# Mutating a nanobody against an HNH endonuclease

The surface this nanobody covers is a patchwork of helices, loops and a short strand, with hydrophobic side chains lying among charged and polar ones. It belongs to an HNH endonuclease from Streptomycetaceae, possibly one domain of a larger protein. All structures and outcomes here are a model's predictions, unverified by experiment.

Target sequence: MKRPGNVLTAVLAAHGGRCACHGACGKTHTGDDERCNATHSAKNKPLLAAPQTPHASEVQNAAAPLAELRPWCWACWRDALAAERARVSEQRSQELADMQIDLFDIGTDTAA

Starting nanobody: EVQLVESGGGLVQAGGSLRLSCVASGITLRNNIVAWYRQPPGNERDWVATITPHSTDYADSVKGRFTVSRDNAKNTLYLQMNSLEPEDTATYYCWDVLRDIWGQGTLVTVSS

Co-folded model of the target and the binder:
Amino acid sequence: MKRPGNVLTAVLAAHGGRCACHGACGKTHTGDDERCNATHSAKNKPLLAAPQTPHASEVQNAAAPLAELRPWCWACWRDALAAERARVSEQRSQELADMQIDLFDIGTDTAA
Amino acid sequence: EVQLVESGGGLVQAGGSLRLSCVASGITLRNNIVAWYRQPPGNERDWVATITPHSTDYADSVKGRFTVSRDNAKNTLYLQMNSLEPEDTATYYCWDVLRDIWGQGTLVTVSS
């Protein structure tokens, strides 16, 4: 089948039927190449076509080109996405805290 | 607080068509990952289809007969089932993959 119809079929043909996670999910994988051993099961545990590198933004993940997509098991993709979102959220919180410190310093300077 | 509710199941003759709905509340389905599973009587749940921001992917047994679509205005996922066969008899579930939340299921019975 050559028609574009199932992105997952194309991803599995290009990259094989094994989850591509190398630990972005936060787990230590003991499989070959320190990679998740989950394999595609069309009956009840299909892999997911998703970007090789998760983005915090749903829009960026949705816009990923076919060449960037890799097979992921559901658990690894879910955890990798959550980890990336947590990382970005923490970075944003630190940036806001730094801005508040700068505003406080301006006010303190005028008190001198 | 997140809830998925399937509906549209019923009795239909072989060769007929039926459209199932999965209505979400507490979340927006637009960029979500949702799967359809079915559980035939006395069997385990089998994967039917997955809709992601990138694609809609189908089990081989339903390709060309079933179509998943999304109506973002109604926050509803549809499963259009055509050319139904007695082997399609099952309780059909929708599943929010990232949140690990299942609907209650809707029974489809296909008679000869």

Numbering is sequential along each chain, with no antibody scheme. Mutations are always in the binder, and each variant is compared with the parent sequence, the best design so far.

## L98D and R99L

The thing to know about L98D with R99L is that predicted binding stays about level. In CDR3, Leu98 rests against the target's Arg78 and Leu81. Asp98 keeps Leu81 and hydrogen-bonds to the target's Trp77, while Leu99 only grazes its Arg85. The binder's Ile33 gains contact with Trp77, but its Asp46 loses a salt bridge to the target's Lys43. Gains and losses may cancel, and the parent stays.

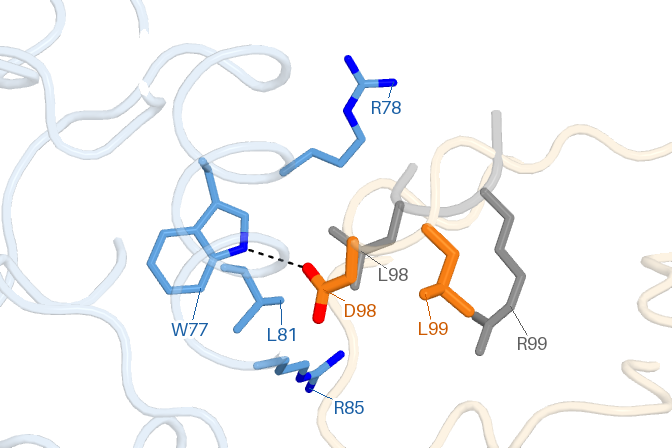
L98D and R99L near Trp77, Arg78, Leu81 and Arg85, with old side chains gray, new ones orange and target residues blue. Dashes in these pictures mark polar contacts in a single prediction; the text follows the consensus of the predictions, so the two can differ.

## S55N, D57L and V97A

The S55N, D57L, V97A variant is predicted to be a far weaker binder than the parent sequence. The original residues touch the target's Val7, Leu8 and Trp74, respectively. With these CDR2 and CDR3 contacts altered together, the model cannot place the binder reliably, and no one mutation can be blamed.

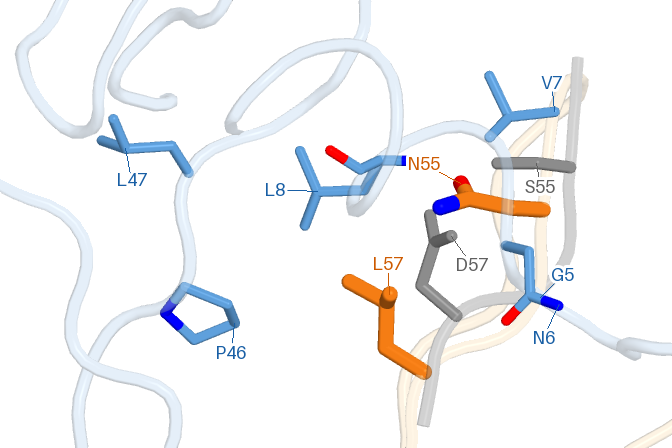
D57L and S55N near the target's Asn6, Val7 and Leu8.

## N31K, A35I and Y58F

N31K, A35I and Y58F together lower predicted affinity. Lys31 keeps contact with the target's Glu58, Ile35 presses more fully against its Trp74, and Phe58 gives up a faint contact with its Asn6. Elsewhere, the binder's Tyr37 and Trp47 lose packing on the target's Asn44, and its Asp57 loses Leu8. Added bulk at 35 may disturb the fit, though it is not tested alone.

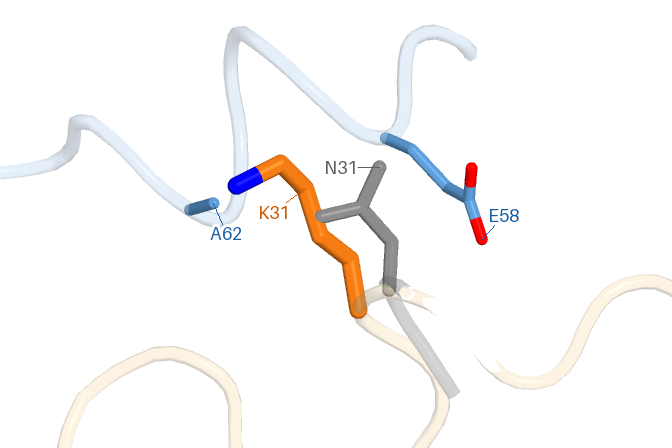
N31K near the target's Glu58 and Ala62.

## I33V

The I33V variant's predicted affinity sinks far below that of the parent sequence. Ile33, in CDR1, lies against Leu48 on the target's strand. Valine is just one carbon smaller, yet no reliable pose emerges. This hydrophobic contact seems to need a side chain with enough reach.

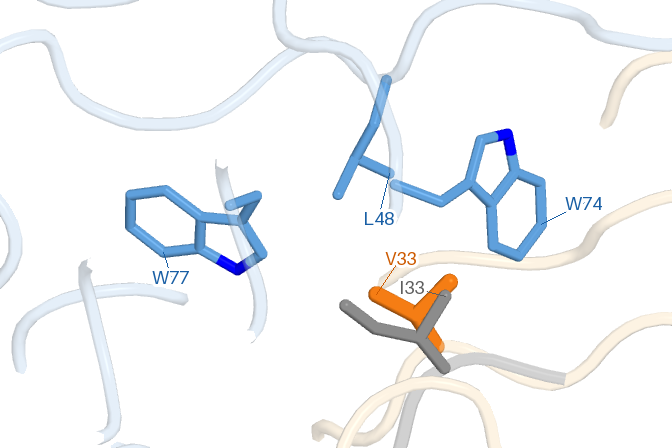
I33V near the target's Leu48, Trp74 and Trp77.

## N31Y, I33F and Y58F

N31Y, I33F and Y58F leave the modelled interaction about as strong as before. Tyr31 adds the target's Val59 to the Glu58 contact, Phe33 adds its Ala50 to Leu48, and Phe58 loses the light touch on its Asn6. In this combination, position 33 accommodates a larger hydrophobic residue, but the extra contacts bring no net gain. The parent stays.

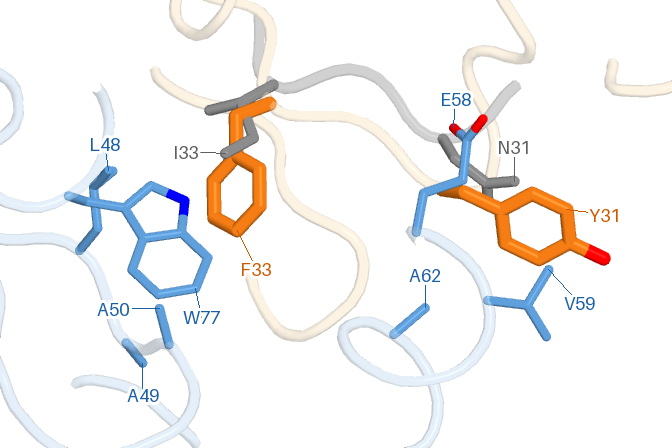
I33F and N31Y near the target's Leu48, Ala50, Glu58 and Val59.

## N31R, I33V and T56I

The N31R, I33V, T56I variant is expected to bind much more weakly than the parent sequence. Arginine might complement the target's Glu58, and Thr56 only brushes its Gly5 and Asn6, but there is no dependable pose in which to judge either replacement. I33V alone could account for the loss.

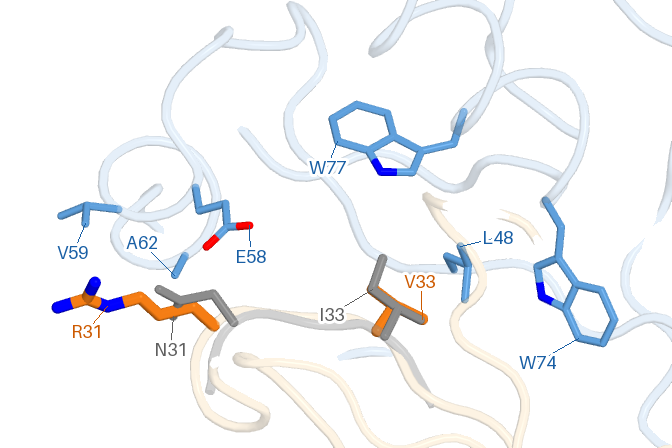
N31R and I33V near the target's Leu48 and Glu58.

## S55P, D57E and A59L

The prediction for S55P, D57E and A59L is a steep fall in affinity. The original residues meet the target's Val7, Leu8 and, faintly, Ala42. Proline restricts the backbone while glutamate and leucine need more room, so any of them could upset CDR2. The model finds no convincing placement to tell us which.

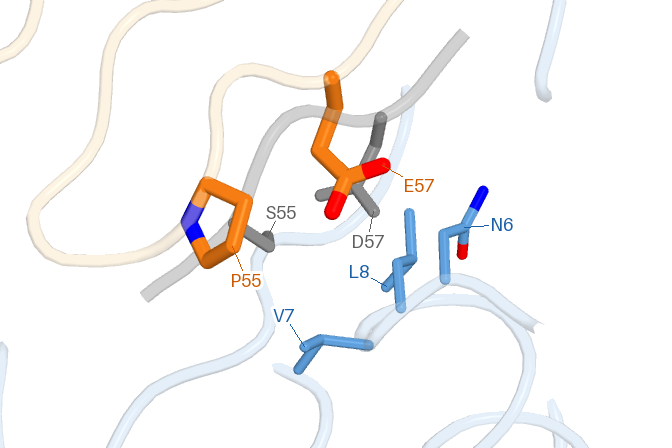
D57E and S55P near the target's Asn6, Val7 and Leu8.

## T52D and L98V

With T52D and L98V, computed affinity drops far below the parent's. Asp52 brings a charge where threonine skims the target's hydrophobic Leu48, and Val98 shortens the side chain meeting its Arg78 and Leu81. The charge is a plausible cause, but the pose is uncertain and the effects cannot be separated.

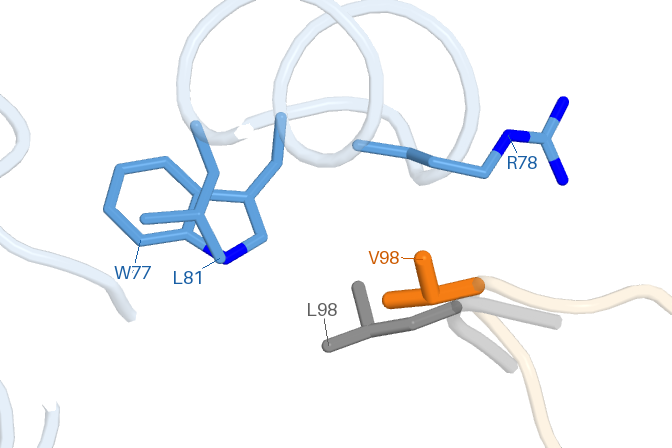
L98V, laid onto the earlier design's pose, near the target's Trp77, Arg78 and Leu81.

## N31A, I51L and H54M

The thing to know about N31A, I51L and H54M is that they strengthen the predicted interaction. His54 hydrogen-bonds to the backbone of the target's Asn61 and touches Ala62 and Leu69. Met54 instead settles against the target's Ala50, Pro51, Asn61 and Trp77, a largely nonpolar patch suited to a flexible, hydrophobic chain.

Ala31 only grazes the target's Glu58, and position 51 makes no lasting contact before or after. Methionine is thus the likeliest contributor, though this variant does not isolate it. All three mutations enter the parent sequence.

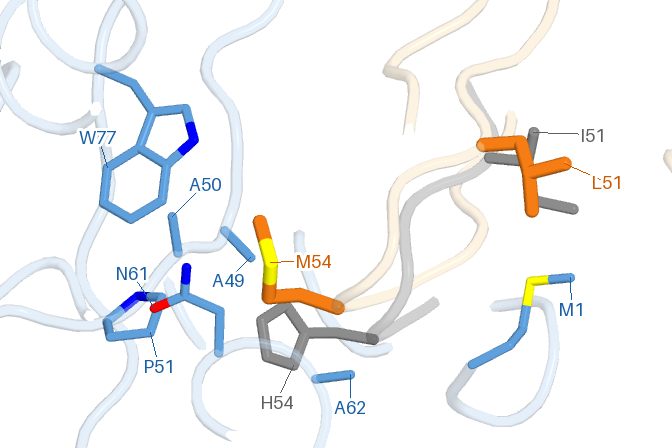
H54M and I51L, shown with the target's Ala50, Pro51, Asn61 and Trp77.

## A31D and L98Q

The A31D, L98Q variant is a far weaker binder than its parent in the model, which yields no trustworthy pose. Asp31 puts a negative charge near the target's Glu58, while Gln98 replaces the leucine against its Arg78. Repulsion at 31 is a reasonable guess, especially as position 98 has already tolerated a polar residue.

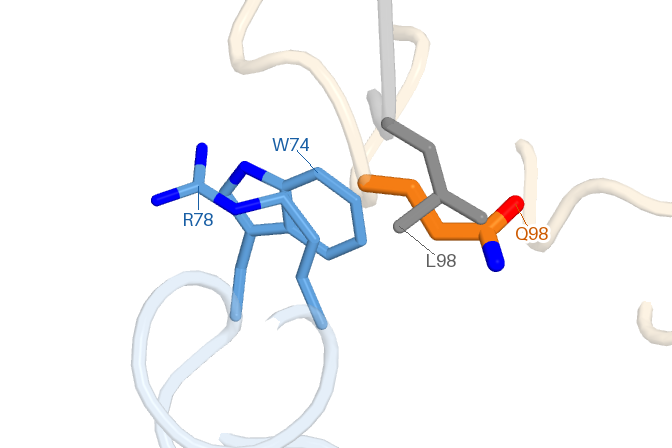
L98Q near the target's Trp74 and Arg78.

## L51V, S55N and Y58F

L51V, S55N and Y58F are predicted to reduce affinity. Val51, like leucine, stays off the target. Asn55 keeps the target's Val7 and adds a hydrogen bond to its Ala49 backbone, but Phe58 loses the tyrosine's contact with its Pro4. The binder's Met54 exchanges Trp77 for Ala62, and its Asp46 gains packing on Lys43. The lost aromatic contacts may outweigh the new hydrogen bond.

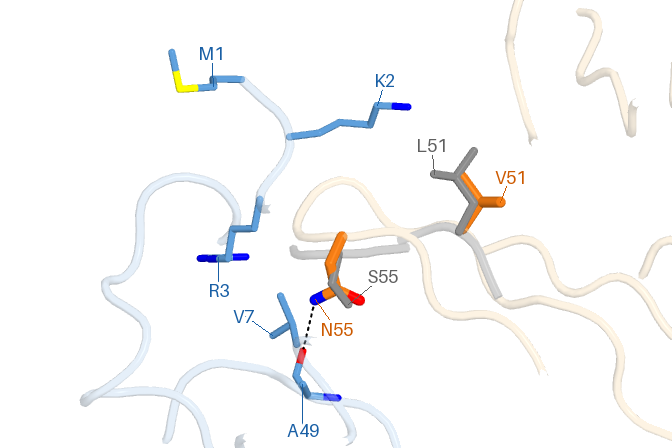
S55N and L51V, shown with the target's Arg3, Val7 and Ala49.

## S55D and V97Y

The predicted affinity of the S55D, V97Y variant falls well below the parent's, by a large margin. Asp55 brings a charge to the target's hydrophobic Val7, and Tyr97 puts a large ring where valine meets its Trp74. Either could spoil the fit, and the binder's placement is too uncertain to decide.

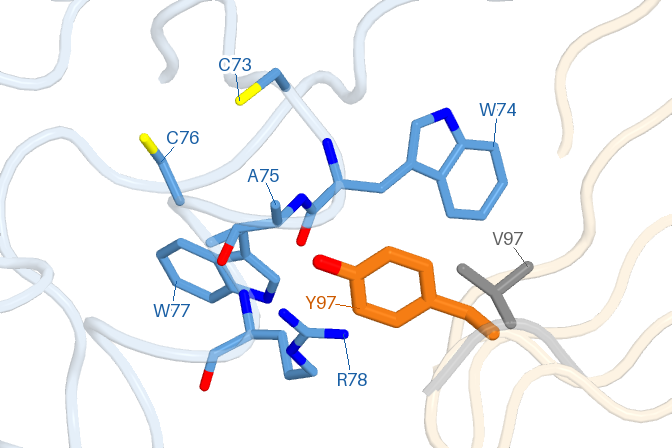
V97Y, laid onto the earlier design's pose, near the target's Trp74, Trp77 and Arg78.

## T52S

T52S strengthens the modelled interaction. Serine, like threonine, only skims the target's Leu48, and the contact changes appear in its neighbours. The binder's Met54 now reaches Leu48, and its Asp57 gains a hydrogen bond to the target's Val7 backbone. Removing a methyl group may let CDR2 settle closer. Ser52 joins the parent sequence.

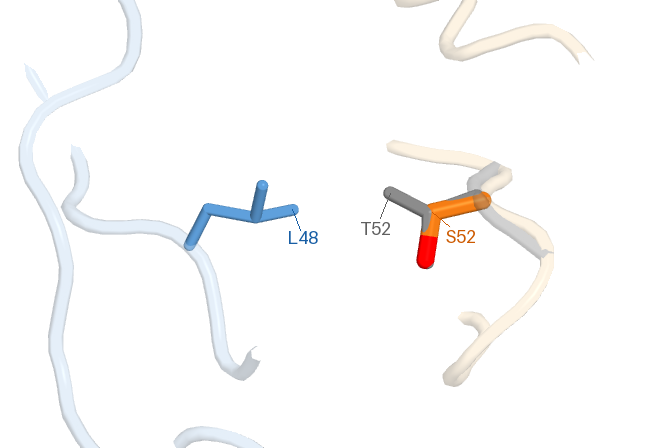
T52S beside the target's Leu48.

## T50D and S52G

The T50D, S52G variant is expected to be a much weaker binder than its parent. Thr50 lies against the target's Trp74, where a buried charge would be costly, and glycine removes the side chain beside its Leu48 and may loosen the loop. With no reliable pose, both explanations remain open.

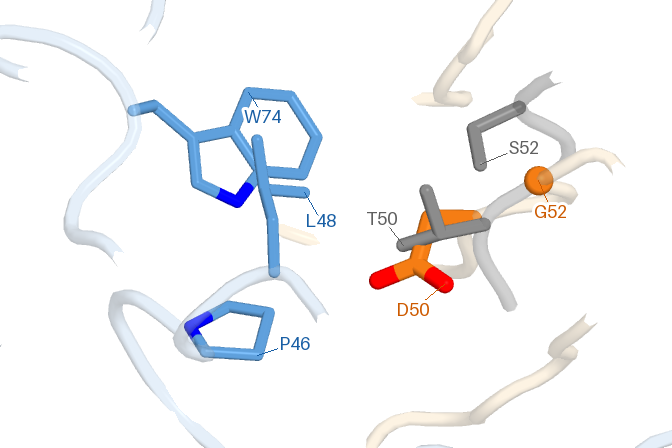
T50D and S52G near the target's Pro46, Leu48 and Trp74.

## S55G

S55G sharply reduces predicted affinity. Ser55 sits against the target's Val7, whereas glycine holds no steady contact. Because this mutation stands alone, it shows that even a small side chain can matter, perhaps through both packing and restraint of the CDR2 backbone.

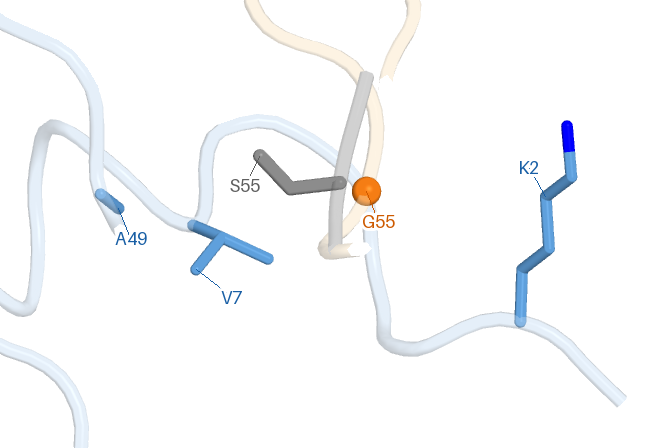
S55G near the target's Lys2, Val7 and Ala49.

## T50S, P53T and D57Q

With T50S, P53T and D57Q, predicted affinity sinks far below the parent's. Thr50 touches the target's Trp74, Pro53 its Ala62, and Asp57 hydrogen-bonds to the backbone of its Val7 and Leu8. The mutations remove a methyl group, a rigid ring and a short, charged acceptor at once. The model cannot settle on a pose, leaving their shares unknown.

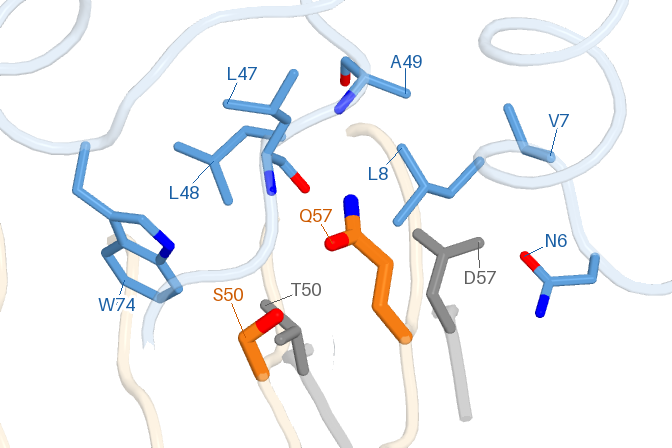
D57Q and T50S near the target's Val7, Leu8 and Trp74.

## M54H

The thing to know about M54H is that it weakens the predicted interaction. Histidine regains its hydrogen bond to the target's Asn61 backbone and touches Pro51, Ala62 and Leu69, but gives up methionine's contacts with Leu48, Ala50 and Trp77. This reversal isolates position 54 and suggests that nonpolar packing is worth more here than the hydrogen bond.

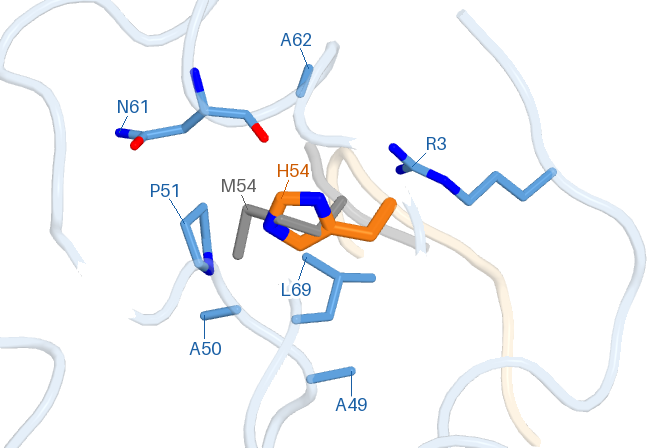
M54H near the target's Ala50, Pro51, Asn61, Ala62 and Leu69.

## W95F and L98D

The W95F, L98D variant is predicted to be a stronger binder than the parent sequence. Phe95 keeps the contact with the target's Trp74 using a smaller ring. Asp98 touches its Arg78 only lightly, so a salt bridge cannot be claimed. The binder's Tyr37 gains packing on Trp74, Trp47 on Ala42, and Pro53 on Glu58. The smaller ring may allow closer seating, but neither mutation is tested alone. Both are carried forward.

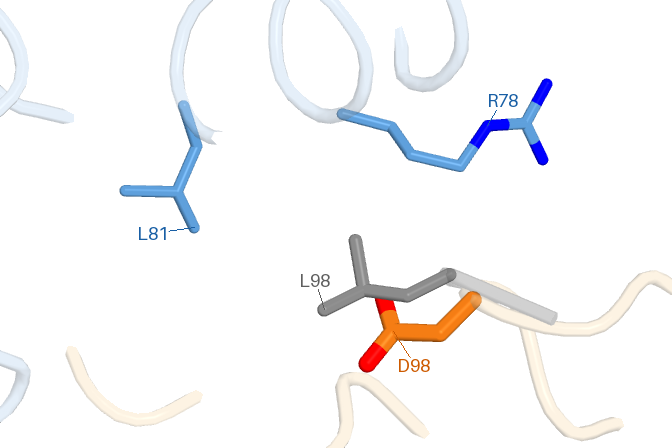
L98D near the target's Arg78 and Leu81.

## I33V

In this parent sequence, I33V brings a large predicted loss of affinity. Val33 keeps the target's Leu48 and adds Trp74, but the pose shifts. The binder's Tyr37 loses packing on Asn44 and Trp74, and its Glu44 replaces Asp46 in the salt bridge to the target's Lys43. New contacts from the binder's Tyr58 to the target's Asn6, and from Phe95 to Lys45, do not compensate. Isoleucine's extra carbon appears to help seat the whole interface.

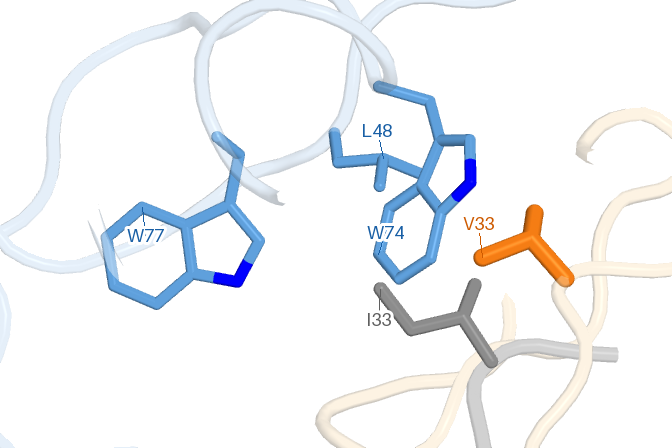
I33V near the target's Leu48, Trp74 and Trp77.

## What this target wants from a binder

The best design carries N31A, I51L, T52S, H54M, W95F and L98D. It is predicted to bind far better than the starting nanobody, with a confidently modelled interface.

Final sequence: EVQLVESGGGLVQAGGSLRLSCVASGITLRANIVAWYRQPPGNERDWVATLSPMSTDYADSVKGRFTVSRDNAKNTLYLQMNSLEPEDTATYYCFDVDRDIWGQGTLVTVSS

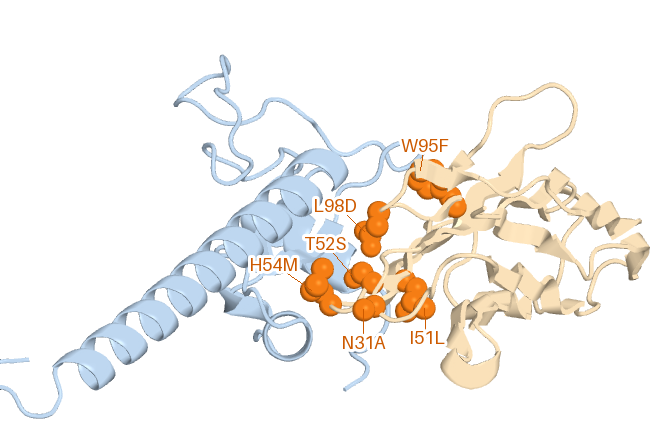
The final complex, with the target pale blue, the binder pale orange and side chains that differ from the start as orange spheres.

The predictions favor hydrophobic packing around the target's Leu48, Trp74 and Trp77. The binder's position 33 suits isoleucine, with phenylalanine tolerated in one combination, and position 54 prefers flexible methionine to histidine. Phe95, Val97 and Tyr37 gather around the target's Trp74.

In CDR2, the predictions favor small side chains, with serine preferred to threonine at 52 and to glycine at 55, beside the target's Val7. Asp57 hydrogen-bonds to the target's Val7 and Leu8 backbone, and every variant replacing it fares much worse, though always with other mutations present. The binder's framework contributes too, with Tyr37 and Trp47 on the target's loop around Asn44 and Asp46 paired with its Lys43.

The clearest things to avoid are valine at 33, glycine at 55 and histidine at 54. Aspartate at 31, 50, 52 or 55 is also suspect, although that evidence comes only from combined mutations.